# Nanobody mutations against a Bosea DUF736 domain-containing protein

The target was a DUF736 domain-containing protein from unclassified Bosea.

Target sequence: MIDIGSFQQSGDGYVGTLTTLSTTAELTFEPFERQSDKAPDFRILHAGREVGGAWRRQSKAGVAFLSVAIQDPSFPCPVRAALFQPRTPKSKSWPLVWDRSGTRD

Starting nanobody, numbered sequentially like the target: EVQLVESGGGLVQPGGSLRLSCTASGMISNIYLMGWYRQAPGNQRELAATINSGGDALYADSVKGRFTISRDKNTVYLQMNSLKPEDTAVYYCHLLRMGRGAYLKDYWGQGTQVTVSS

All structures and binding outcomes here were predicted by computation, and none was measured.

## Trial 1: Leu96Phe

Leu96, in the nanobody's CDR3, packed against target Ser59 and Val63. With phenylalanine there, the design was predicted to bind worse than the starting sequence, which remained the template. The variant could not be placed reliably on the target, perhaps because a rigid ring did not fit the space leucine had filled.

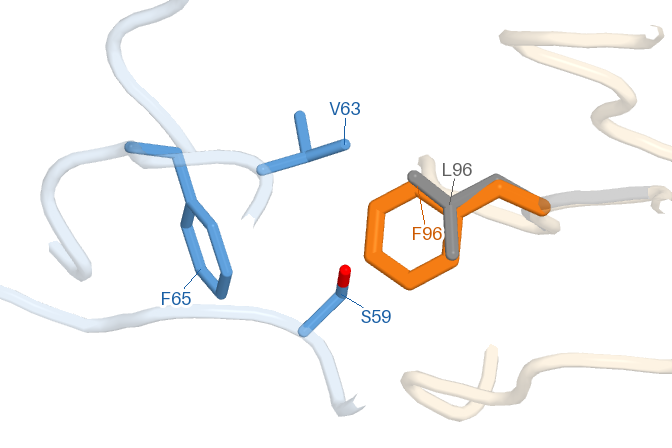
Leu96Phe overlaid on the template's pose, with the old side chain gray, the new one orange, and target Ser59, Val63 and Phe65 blue. Only one of the repeated predictions is pictured each time, with dashes for its possible hydrogen bonds; only those that persist from model to model count as bonds in the text.

## Trial 2: Gly54Arg

Gly54 in CDR2 had no steady contact with the target. Arginine was predicted to bind better, and this variant became the template. Arg54 formed a salt bridge with target Asp3, a plausible source of the gain. Nearby, hydrogen bonding to target Arg87 passed from binder Asn52 to Thr50 and Asp56, so the loop's adjustment may also have mattered.

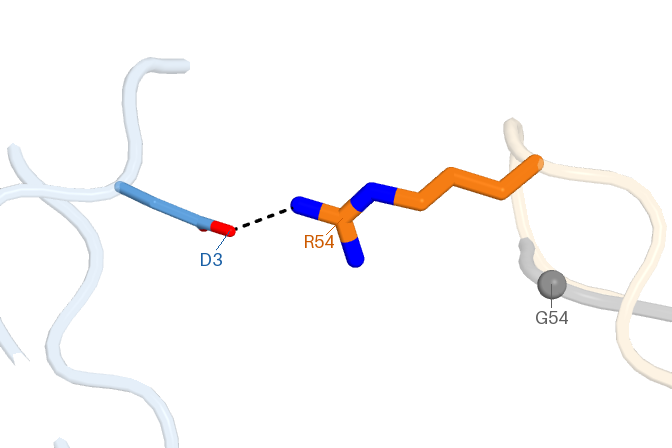
Gly54Arg beside target Asp3.

## Trial 3: Arg54Asp

This mutation reversed the charge of the binder residue paired with target Asp3. Predicted binding was worse, and Arg54 stayed. Asp54 only grazed target Arg87, and the hydrogen bonds from binder Thr50 and Asp56 disappeared. A short acidic side chain could not pair with Asp3, which probably contributed.

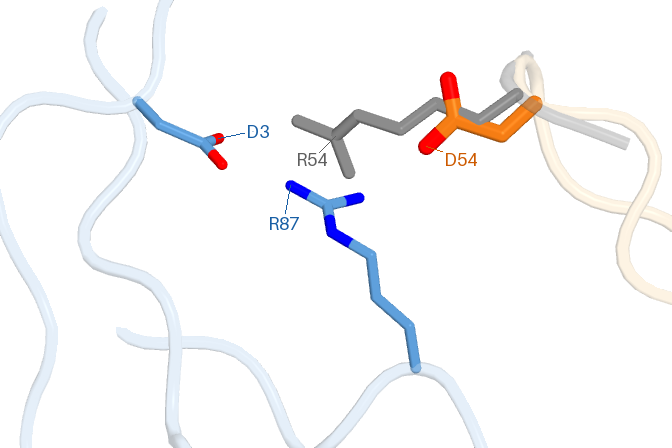
Arg54Asp with target Asp3 and Arg87.

## Trial 4: Arg100Lys

Arg100 in CDR3 lightly brushed target Asp99, Gly102, Thr103 and Arg104. Lysine left predicted binding about the same, and the template was kept. Lys100 had only marginal contact with Thr103, suggesting that little depended on which basic side chain sat here.

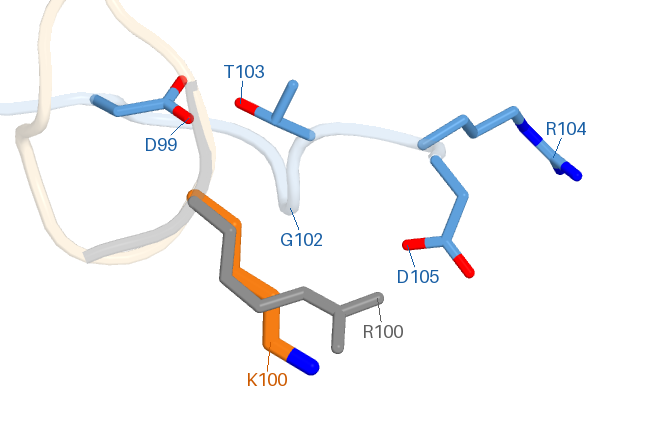
Arg100Lys with target Asp99 and the stretch from Gly102 to Asp105.

## Trial 5: Asp106His

Asp106 in CDR3 packed against target Ser59 and Lys60, and hydrogen-bonded to Ser59 and the backbone of Lys60 and Ala61. The histidine variant was predicted to bind far worse and was dropped. It had no dependable pose. A compact carboxylate is well suited to accepting hydrogen bonds from a loop's backbone amides, and a larger, mostly neutral ring probably could not reproduce that fit.

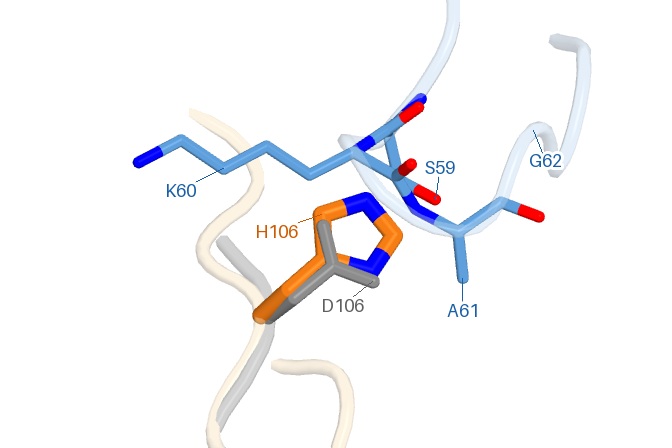
Asp106His overlaid on the template's pose, with target Ser59, Lys60, Ala61 and Gly62.

## Trial 6: Tyr32His

Tyr32 in CDR1 rested against target Met1 and Phe84. Histidine made no appreciable difference to predicted binding and was not adopted. The smaller ring kept Phe84 but lost Met1, while binder Leu33 picked up target Val63 and binder Met98 picked up target Val97 and Trp98. These gains may have offset the loss.

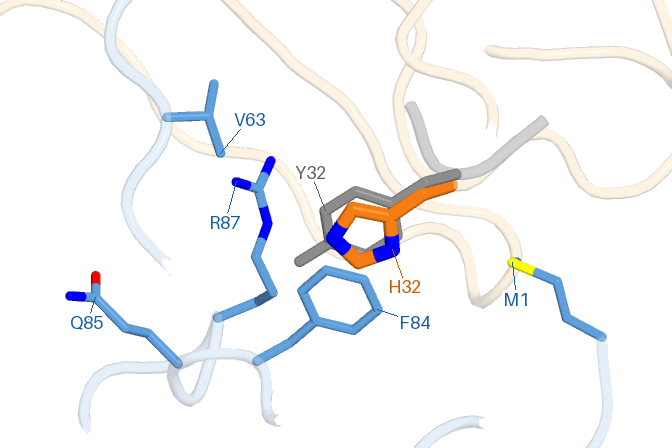
Tyr32His with target Met1, Val63, Phe84, Gln85 and Arg87.

## Trial 7: Gly99Glu

The binder's Gly99, in CDR3, made only glancing contact with the target's Asp99. The glutamate variant was predicted to bind about as well, so glycine stayed. Glu99 was just as loosely engaged. The position evidently had room for a side chain, but the new acid found no partner.

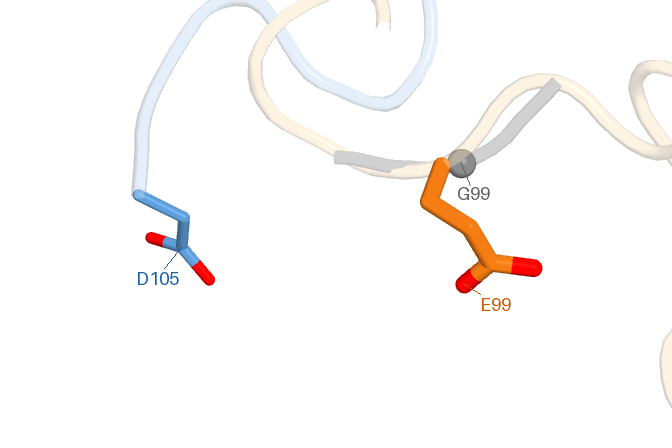
Gly99Glu beside target Asp105.

## Trial 8: Leu58Tyr

Leu58 in CDR2 lay against target Arg87. Replacing it with tyrosine gave worse predicted binding, and the template was unchanged. No reliable complex emerged, so the cause was uncertain, though the bulky ring may have been hard to accommodate.

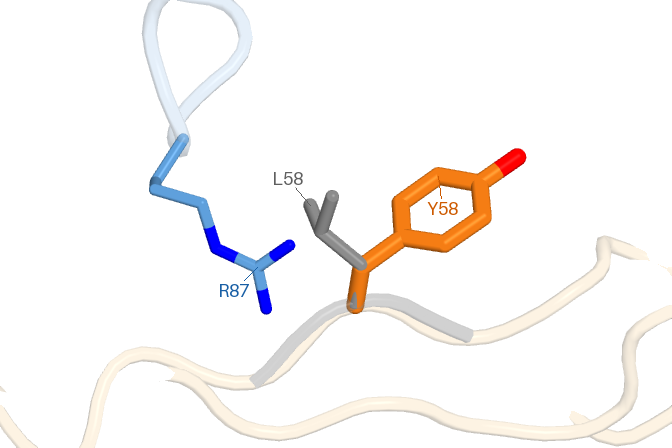
Leu58Tyr overlaid on the template's pose, beside target Arg87.

## Trial 9: Leu58Lys

The same leucine, resting on target Arg87, was next changed to lysine. Predicted binding held roughly level, and Leu58 was retained. Lys58 skimmed target Gln85, Pro86 and Arg87. Binder Thr50 and Asp56 lost their hydrogen bonds to Arg87, while binder Arg54 moved against it. Leucine's packing thus seemed dispensable, and a flexible chain may have avoided crowding that tyrosine could not.

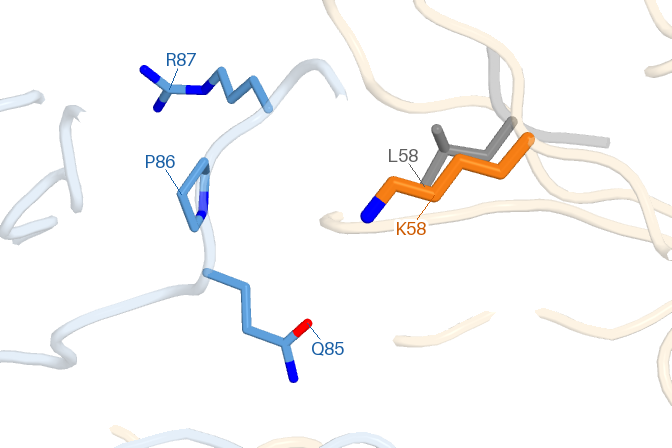
Leu58Lys with target Gln85, Pro86 and Arg87.

## Trial 10: Tyr103Phe

Tyr103 in CDR3 packed against target Arg57 and hydrogen-bonded to it. Phenylalanine, which lacks the hydroxyl, was predicted to bind much the same and was not carried forward. Phe103 had only faint contact with target Arg57 and Phe65, implying that the tyrosine's interactions had contributed little.

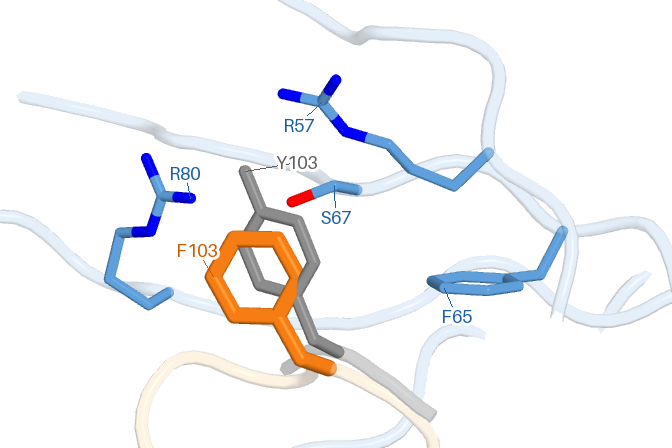
Tyr103Phe with target Arg57, Phe65, Ser67 and Arg80.

## Trial 11: Tyr32Gly

This mutation removed the CDR1 side chain that covered target Met1 and Phe84. The design was predicted to bind far worse and was discarded. Its position on the target was uncertain. Glycine probably left a gap over this hydrophobic patch, and may also have loosened the loop.

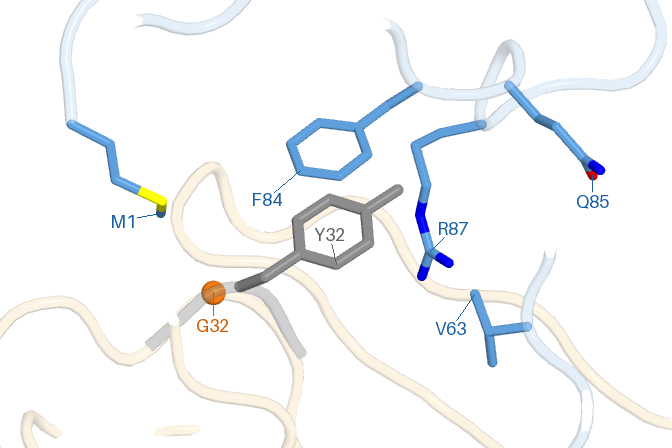
Tyr32Gly overlaid on the template's pose, with target Met1, Val63, Phe84, Gln85 and Arg87.

## Trial 12: Met98Asp

Met98 in CDR3 packed against target Met1 and Asp99. With aspartate, predicted binding was far worse, so methionine stayed. The variant yielded no trustworthy pose. The mutation likely cost nonpolar packing while placing a negative charge in largely hydrophobic surroundings, next to the target's own Asp99.

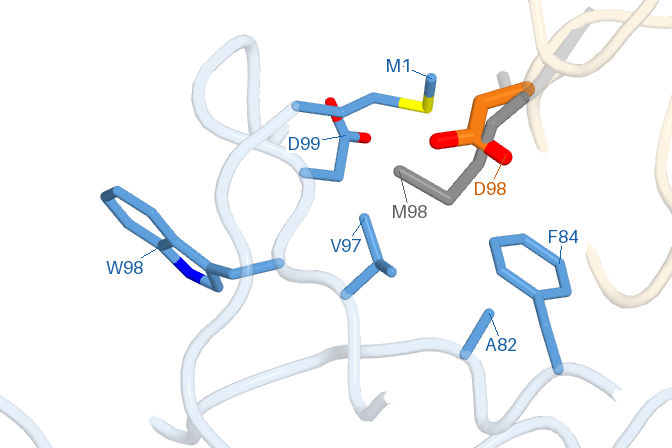
Met98Asp overlaid on the template's pose, with target Met1, Ala82, Phe84, Val97, Trp98 and Asp99.

## Trial 13: Tyr32Leu

Here an aliphatic side chain replaced the binder ring lying on target Met1 and Phe84. The leucine variant was predicted to bind comparably, and the template stood. Leu32 kept both contacts, suggesting that aromaticity was unnecessary. Binder Arg54 lost its salt bridge to target Asp3 and lay near target Arg87, so that bridge did not appear essential either.

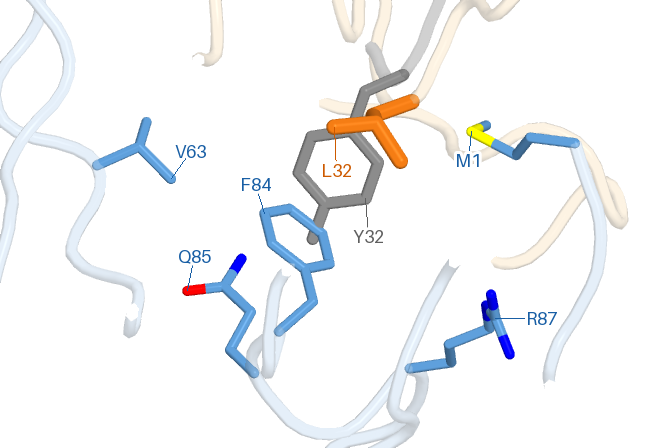
Tyr32Leu with target Met1, Val63, Phe84, Gln85 and Arg87.

## Trial 14: Leu33Tyr

Leu33 in CDR1 was in only slight contact with target Arg87. Tyrosine was predicted to bind worse and was set aside. No convincing pose was found, and the old contact was too small to explain the loss. The ring may have crowded the target or neighboring binder residues.

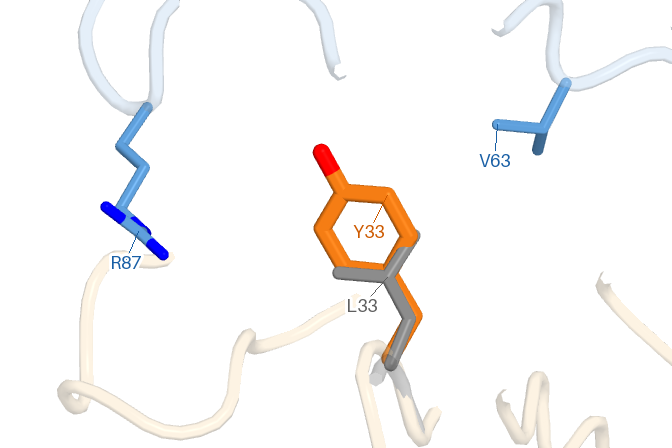
Leu33Tyr with target Val63 and Arg87.

## Trial 15: Tyr32Met

The tyrosine against target Met1 and Phe84 was changed to methionine. This design was predicted to bind better and became the template, carrying Arg54 and Met32. Met32 kept both contacts and also reached target Val97, while binder Leu33 settled against target Val63 and Phe84. In CDR2, hydrogen bonding to target Arg87 returned from Thr50 and Asp56 to Asn52. Methionine's flexible, unbranched chain probably fitted the hydrophobic patch more fully than tyrosine, histidine or leucine had.

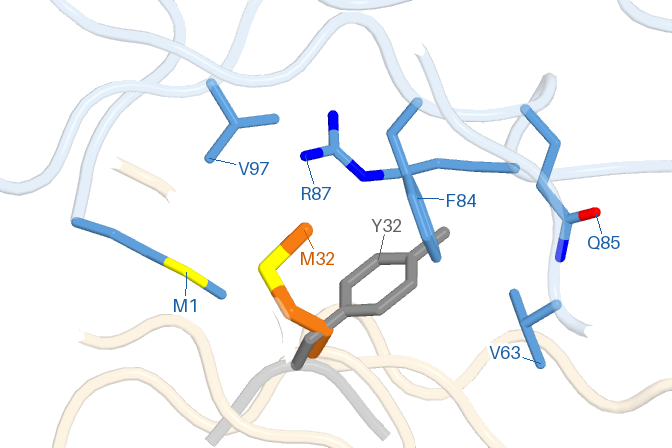
Tyr32Met with target Met1, Val63, Phe84, Gln85, Arg87 and Val97.

## Trial 16: Ala102Pro

Ala102 in CDR3 sat against target Ala81, part of a strand. Proline made predicted binding far worse, and alanine was kept. The complex could not be modelled with confidence. Proline restricts the backbone and removes its amide hydrogen, which may have distorted the loop where it met the strand.

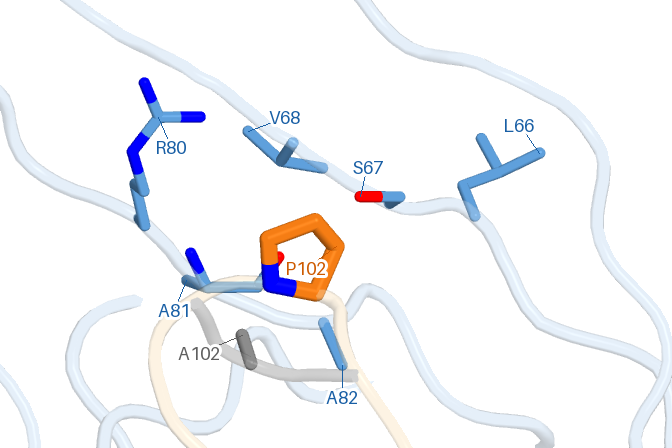
Ala102Pro overlaid on the template's pose, with target Leu66 to Val68 and Arg80 to Ala82.

## Trial 17: Asp56Glu

Asp56 in CDR2 packed against target Thr88. Lengthening it to glutamate was predicted to make binding worse, leaving the template as it was. Glu56 still touched Thr88, but binder Asn52 lost its hydrogen bond to the backbone of target Arg87. Binder Arg54 also left Arg87, while binder Leu33 and Leu58 moved against it. The extra methylene may have nudged CDR2 into a less favorable arrangement.

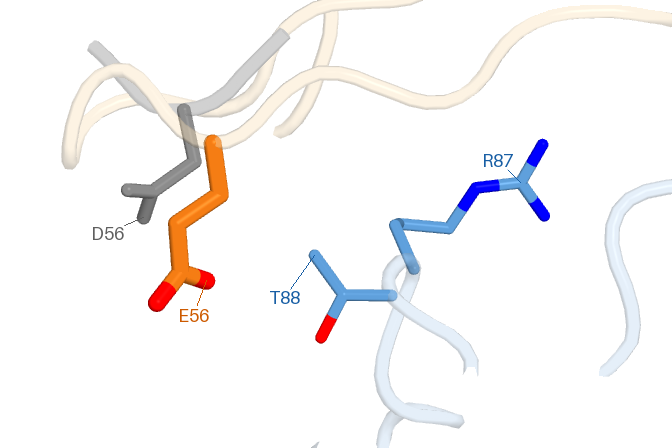
Asp56Glu with target Arg87 and Thr88.

## Trial 18: Asn52Asp

Asn52 in CDR2 hydrogen-bonded to the backbone of target Arg87. The aspartate variant was predicted to bind worse and was not kept. Asp52 packed against Arg87 without that hydrogen bond and formed no salt bridge, and binder Arg54 again lost its contact there. Asparagine can donate a hydrogen bond to a backbone carbonyl whereas charged aspartate cannot, a likely reason for the difference.

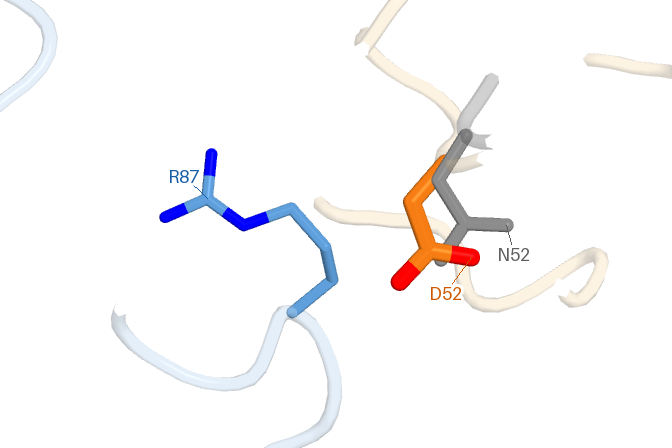
Asn52Asp beside target Arg87.

## Trial 19: Gly99Leu

In this template, the binder's Gly99 just brushed target Asp105. With leucine the design was predicted to bind better, and it became the template. Leu99 packed against Asp105. Binder Asn30 gained a hydrogen bond to target Thr103, and binder Arg100 gained packing on target Gly102 and a backbone hydrogen bond with Thr103. Leucine may have helped settle the target's C-terminal tail by offering uncharged bulk. Glutamate, neutral in effect on an earlier template, would have brought a like charge toward this tail's acidic residues.

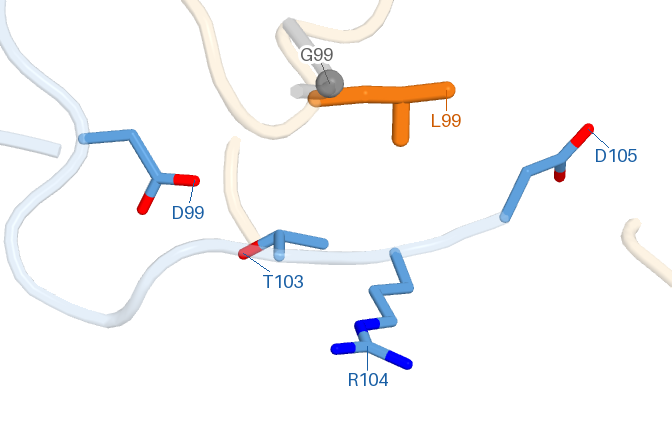
Gly99Leu with target Asp99, Thr103, Arg104 and Asp105.

## Final design

The best design combined Gly54Arg, Tyr32Met and Gly99Leu. It was predicted to bind far better than the starting nanobody, with a confidently modelled interface.

Final sequence: EVQLVESGGGLVQPGGSLRLSCTASGMISNIMLMGWYRQAPGNQRELAATINSRGDALYADSVKGRFTISRDKNTVYLQMNSLKPEDTAVYYCHLLRMLRGAYLKDYWGQGTQVTVSS

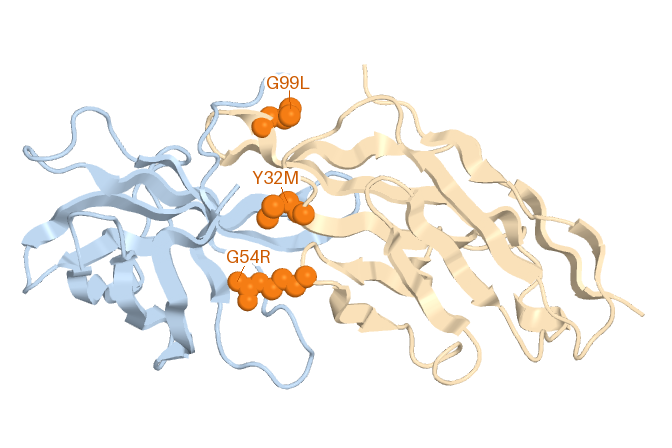
The final complex, with the target pale blue, the binder pale orange, and side chains that differ from the start as orange spheres.

## What the target wanted from a binder

The predictions favored flexible, nonpolar side chains over the patch formed by target Met1, Val63, Phe84, Val97 and Trp98. Binder Met32, Leu33, Leu96 and Met98 covered it in the final model. Methionine was the best residue tried at 32, with tyrosine, histidine and leucine all tolerated.

Around this patch, the predictions favored precise polar contacts and small residues. These were binder Asp106 at the target's Ser59 to Ala61 turn, Asn52 at the backbone of target Arg87, Asp56 beside target Thr88, and Ala102 against the target strand at Ala81. Leucine at binder position 99 suited the target's tail. Arginine was preferred at binder position 54, although in the final model it packed against target Arg87, despite their like charges, and no longer paired with Asp3. The contacts therefore did not fully explain that preference.

Lysine at binder positions 58 and 100 and phenylalanine at 103 made little predicted difference. The changes to avoid most were glycine at 32, aspartate at 98, proline at 102 and histidine at 106. The predictions also disfavored the aromatic replacements tried for Leu33, Leu58 and Leu96, aspartate at 52 or 54, and glutamate at 56.